Designing a minibinder against hydroxymyristoyl-ACP dehydratase

The starting design is a 63-residue minibinder whose five strands lie against helices, loops and a strand edge of its target, hydroxymyristoyl-ACP dehydratase from Alistipes. All structures and binding effects described here are computed, and none was measured experimentally.

Target sequence: MPEQAAAGAAAPVRPQEDPLETNPLETNPLELIPQRPPMVLVDRFEGIDAEGVSTTGYTVEPAGLFVAGGRMSECGIIEHMAQSAAARIGWCCRAEGRPVPVGFIGAVSRLELHDLPRTGVHLRTRLRIVQEIGPLSLAEVRTEADGRPLAEGNLKIYLQS

Starting design: MELKIKEKNEKKIKREDGSIWYLIEIKFEDDTLKYKFINPEGKIVSFANVKLGKDNEGSFIKI

On one side, binder I13, R15, W21, L23 and F37 cover a nonpolar patch formed by target P38, M39, L65 and F66, while binder K11 hydrogen-bonds to the neighboring target backbone. In the middle, binder E25, K27 and Y35 make polar contacts with target S73, E74 and E79, respectively. On the other side, a binder loop and strand 5 pair with the target backbone between F104 and L111. Mutations always refer to the binder, and each variant is compared with the working design, the best one so far.

1. Q: What does R15A/Y35M do to the starting design? A: It is expected to make a far weaker binder. Binder R15 on strand 1 rests on target P38, and Y35 on strand 3 sits against target F66, C75 and E79, hydrogen-bonding to E79. Alanine has little reach, and methionine lacks both ring and hydroxyl. The variant cannot be placed reliably on the target, and neither mutation can be blamed separately.

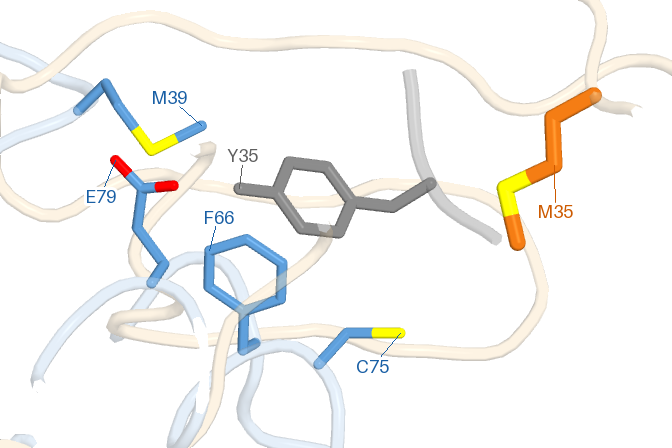
Y35M near target M39, F66, C75 and E79, with the variant laid onto the earlier pose, the old side chain gray, the new one orange and target residues blue. Throughout, dashed lines are the polar contacts of just the one model drawn; the text counts only contacts that most of the models share.

2. Q: How does N9K/N56S fare? A: It comes out ahead in the prediction, and both mutations enter the working design. On strand 1, binder N9 only grazes target A68, and lysine grazes target S73 as well. In the loop, binder N56 shares a backbone hydrogen bond with target R110, whereas serine bonds to the backbone of target V108 and R110. Nearby, binder G53 gains a bond to target R110 and binder S59 settles against target V108, while binder G58 loses its bond to V108 and binder E57 its salt bridge to target K156. This variant alone cannot say which mutation matters.

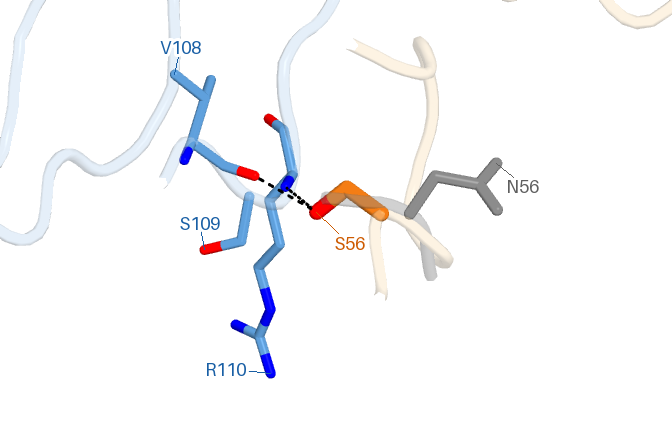
N56S beside target V108, S109 and R110.

3. Q: What follows from K9L? A: It is predicted to destabilize the complex greatly. Binder K9 only brushes target A68 and S73, yet with leucine no dependable binding arrangement emerges. Such light contacts do not explain so large an effect, though this peripheral site may prefer a polar side chain.

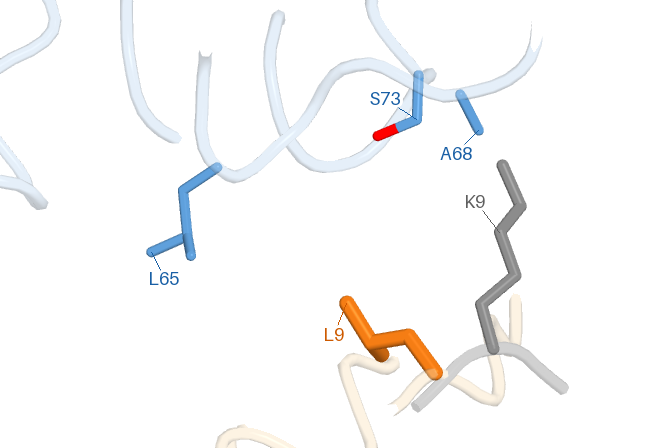
K9L with target L65, A68 and S73.

4. Q: What happens when S56N restores the original loop residue? A: The prediction is essentially level, so the working design keeps serine. Asparagine retains a backbone bond to target R110 but not the one to target V108, and binder R15 and W21 lose contacts with target P37 and P38, respectively. Since this variant differs from the start only by N9K, the lysine probably accounts for the earlier gain.

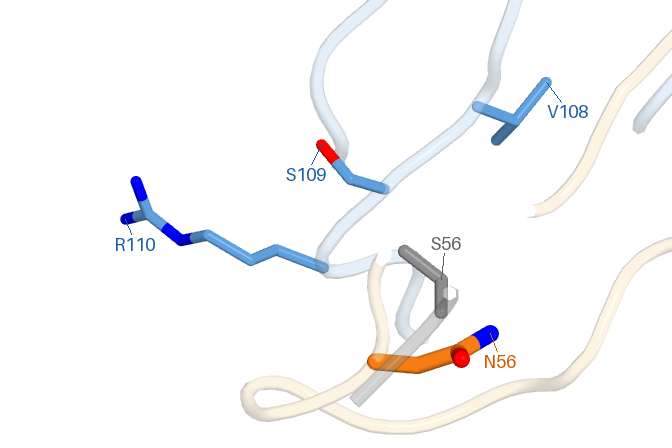
S56N alongside target V108, S109 and R110.

5. Q: How does W21Y, on strand 2, affect binding? A: The variant is expected to be a far stronger binder and becomes the working design. Both rings lie on target P38, as aromatic rings often do on proline, so the local contact does not explain the gain. The smaller ring may let the sheet seat better: binder F47 and K62 now reach target I105, and binder S59 forms a backbone bond with target V108, although binder K11 loses its bond to target G64. By this stage, binder I61 and I63 hold the backbone pairings with target G106 and F104 that initially belong to binder F60 and K62.

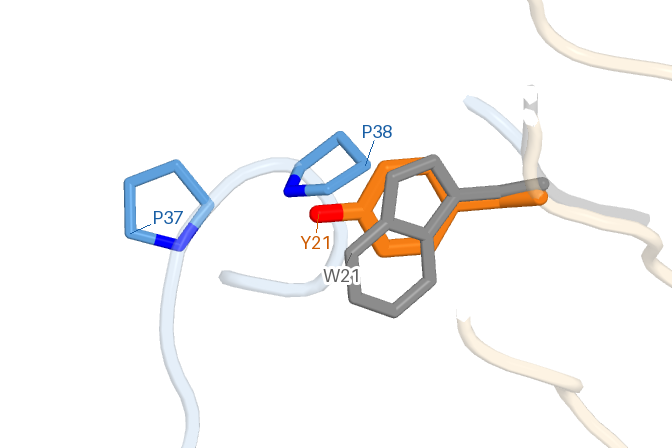
W21Y next to target P37 and P38.

6. Q: What is the effect of R15Q? A: Predicted binding is about unchanged, and arginine stays. Binder R15 lies along target P37 and P38, while glutamine keeps only the P38 contact. This suggests that a positive charge is dispensable here and that a neutral polar chain can serve.

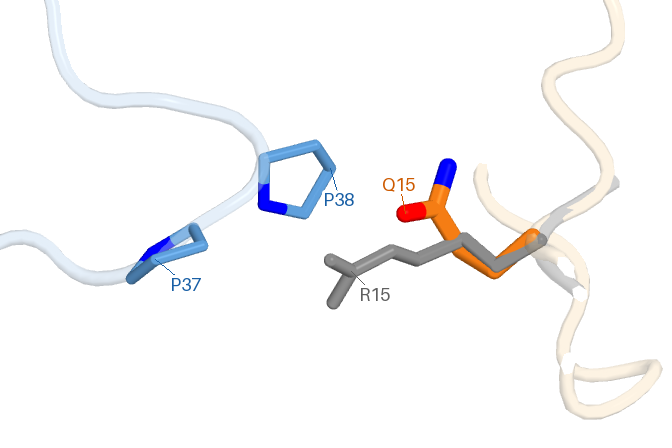
R15Q with target P37 and P38.

7. Q: Where does K62N/I63N, at the end of strand 5, leave the design? A: It comes out behind in the prediction. Binder I63 nestles among target A82, A85, A86, F104 and I157 and pairs with the F104 backbone, whereas N63 merely skims target P34. Binder position 62 leaves target I105 to hydrogen-bond with target Q35. A polar amide probably suits that hydrophobic pocket poorly, but either mutation may contribute.

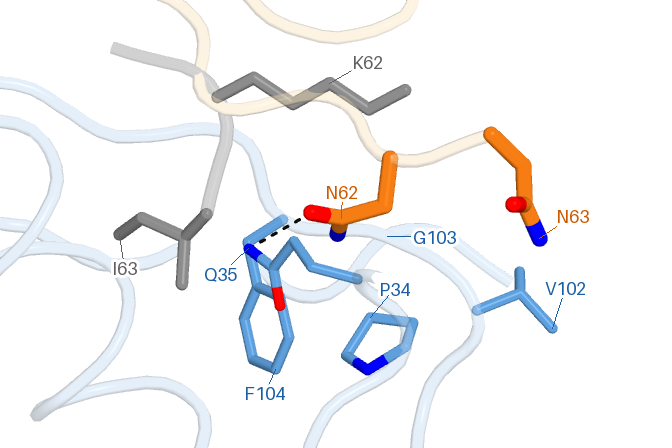
K62N/I63N near target P34, Q35 and F104, with the old binder laid onto the new pose.

8. Q: What about the pair L52M/I63Y? A: The expected result is a weaker binder. In the loop, methionine keeps leucine's contacts with target L111 and L113 and adds target E112. Binder Y63 lies against target P34, giving up isoleucine's pocket and its backbone bond to target F104. The ring may be too bulky for the pocket, although its effect is not isolated.

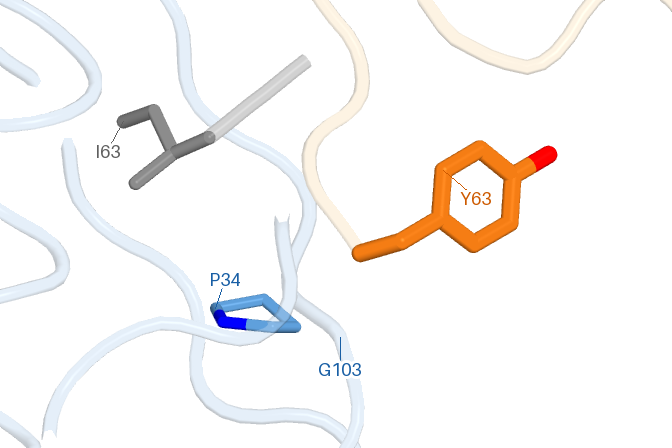
I63Y near target P34 and G103, with the old binder superposed on the new pose.

9. Q: How does the complex respond to F37H? A: The mutation is predicted to destabilize it. Binder F37, on strand 3, fits against target P38, M39 and L65. Histidine keeps M39 and hydrogen-bonds to target E79, but leaves P38 and L65, and the binder sits differently. The new polar bond apparently does not repay the lost hydrophobic contact.

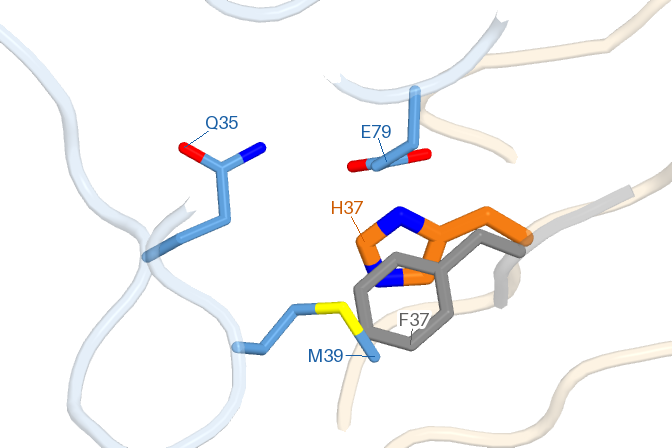
F37H with target Q35, M39 and E79, the old binder overlaid on the new pose.

10. Q: What comes of adding a methyl group through S59T? A: This variant falls behind in the prediction. Binder S59, in the loop, lies against target V108 and shares a backbone hydrogen bond with it. Threonine loses both interactions and only brushes target G106 and A107. Its branched side chain may hinder the close approach that backbone pairing needs.

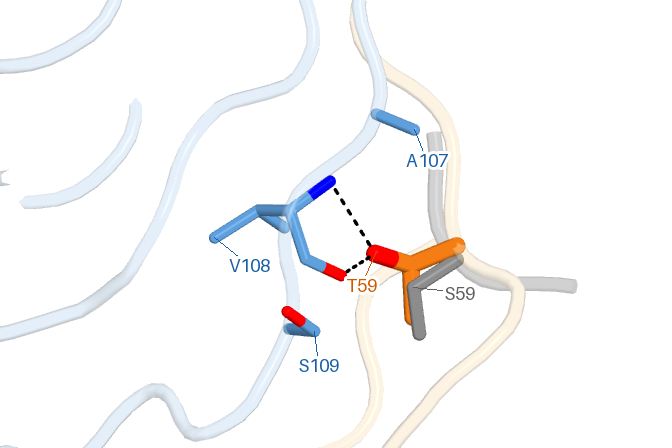
S59T beside target A107, V108 and S109.

11. Q: How does K12E/R15M, on strand 1, compare? A: It is expected to bind more weakly. Binder position 12 has no lasting target contact with either side chain, and M15 covers target P37 and P38 as arginine does. The local contacts thus offer no explanation. Farther off, binder Y35 loses target I78, binder F47 loses target I105 and binder S59 loses its bond to target V108, so the effect may be indirect.

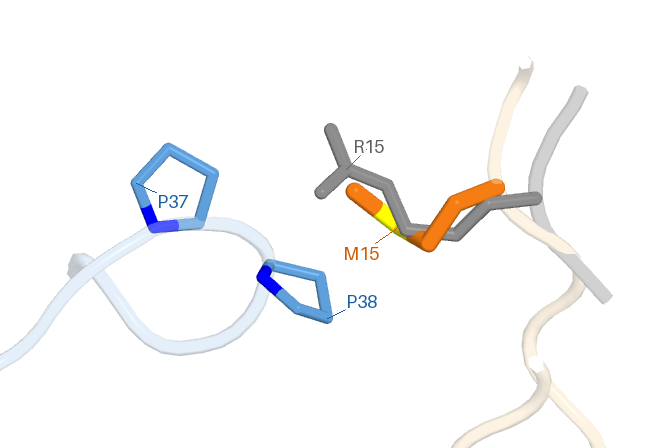
R15M alongside target P37 and P38.

12. Q: What does L52Y/I63V bring? A: It comes out far behind in the prediction. Binder Y52 still meets target L111 and L113, but neighboring G53 loses its backbone bond to L111. Binder V63 stays paired with target F104 and touches target Q35, yet no longer reaches target A82, A85, A86 or I157. A disturbed loop and an underfilled pocket are both plausible causes.

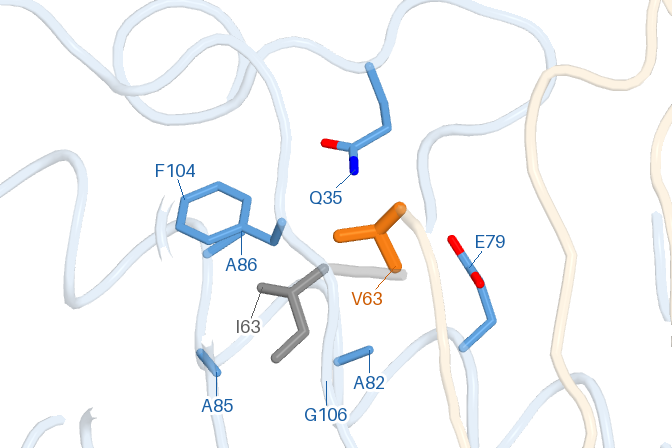
I63V with target Q35, A82, A85, A86 and F104.

13. Q: And a longer side chain in the loop, S59M? A: This is predicted to destabilize the complex severely. Methionine gives up serine's hold on target V108 and makes only glancing contact with target G106 and A107. Binder I61 also loses its contact with target I78 and its backbone bond to target G106. Together with the threonine result, this suggests that position 59 needs to stay small.

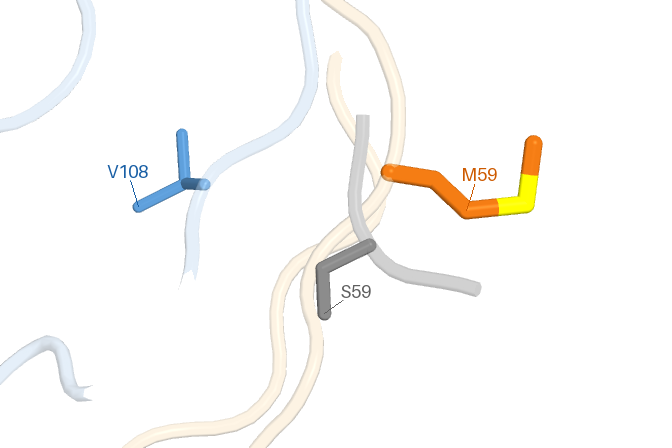
S59M near target V108.

14. Q: How does K11Y/A48W turn out? A: A much weaker binder is expected, with no trustworthy placement on the target. Binder K11 donates hydrogen bonds to the backbone of target L65 and V67, which tyrosine may not reproduce. Binder A48, on strand 4, lightly touches target I78, where tryptophan could crowd the helix. The two effects cannot be separated.

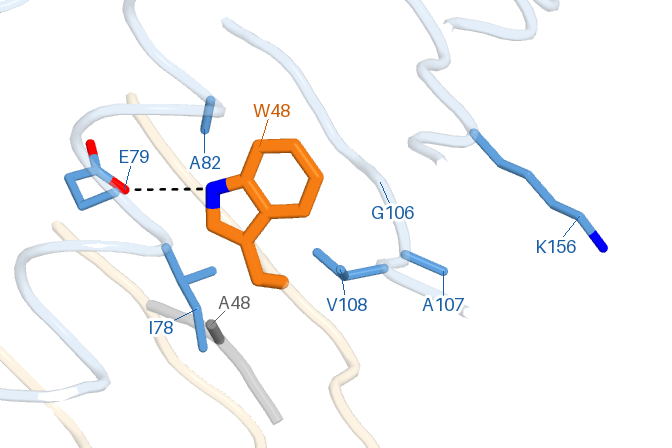
A48W with target I78, E79, A82 and V108.

15. Q: What results from F37Y/F60H? A: The pair lands behind the working design in the prediction. Binder Y37 keeps target M39 and L65 but loses target P38, as does binder Y21. On strand 5, binder F60 skims target I105 through V108, and histidine skims only G106. A hydroxyl may be unwelcome in the nonpolar patch, though F60H could share responsibility.

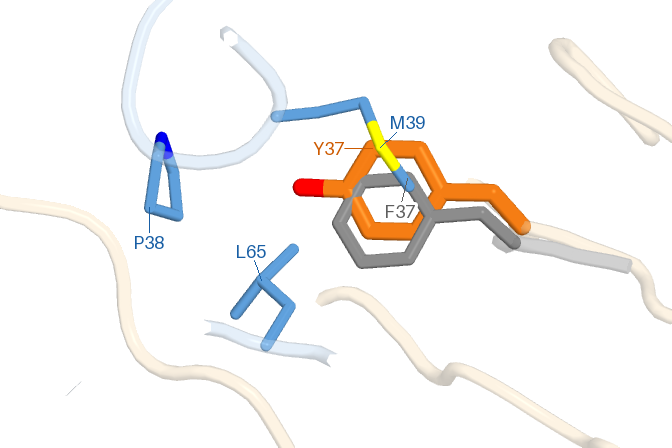
F37Y beside target P38, M39 and L65.

16. Q: What does V50I do on strand 4? A: It is predicted to destabilize the complex. Binder V50 contacts target I78, V108 and L111, while isoleucine, despite being larger, loses L111. Binder L33 also parts from target I78, and binder I63 from target A85 and I157. The extra carbon may lift the sheet away from a surface that valine already fits.

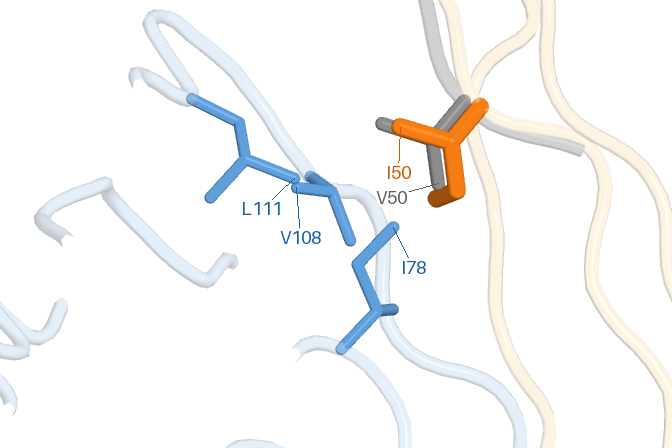
V50I among target I78, V108 and L111.

The best design overall is variant 5, which carries N9K/W21Y/N56S. It is expected to be a far stronger binder than the starting design, and its interface is predicted with confidence.

Final design: MELKIKEKKEKKIKREDGSIYYLIEIKFEDDTLKYKFINPEGKIVSFANVKLGKDSEGSFIKI

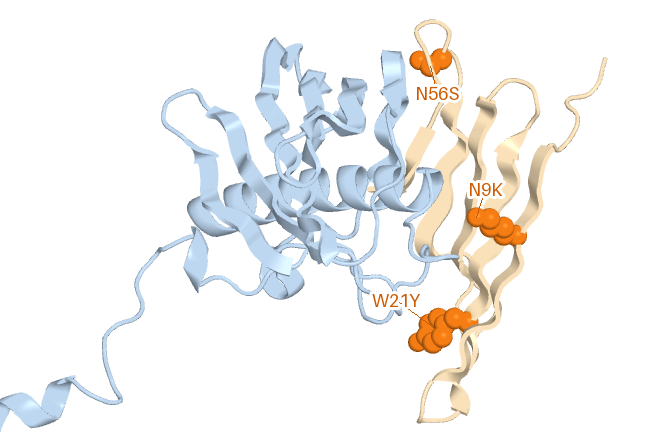
The whole final complex, with the target pale blue, the binder pale orange and the side chains changed by N9K/W21Y/N56S as orange spheres.

The predictions favor a binder that covers the target's nonpolar loops while pairing closely with its strand edge. Over target P38, tyrosine is strongly preferred to tryptophan at binder position 21, and phenylalanine at 37 suits target P38, M39 and L65. Binder position 15 accepts arginine or glutamine, and position 9 does best with lysine, for reasons its contacts leave unclear. The favored interface also retains binder K11 on the target loop backbone and binder E25, K27 and Y35 at target S73, E74 and E79, though none of these is tested alone.

Along the strand edge, the predictions favor backbone pairing through binder G53, S59, I61 and I63, supported by closely fitted side chains: valine at 50, serine at 59 and isoleucine at 63, in the pocket beside target F104. Binder L52 covers target L111 and L113, and binder position 56 takes serine or asparagine. The clearest things to avoid in the binder are leucine at 9, histidine at 37 and extra bulk at 50 or 59. Replacing I63 with a polar, larger or smaller residue also looks unfavorable, although that evidence comes only from paired mutations.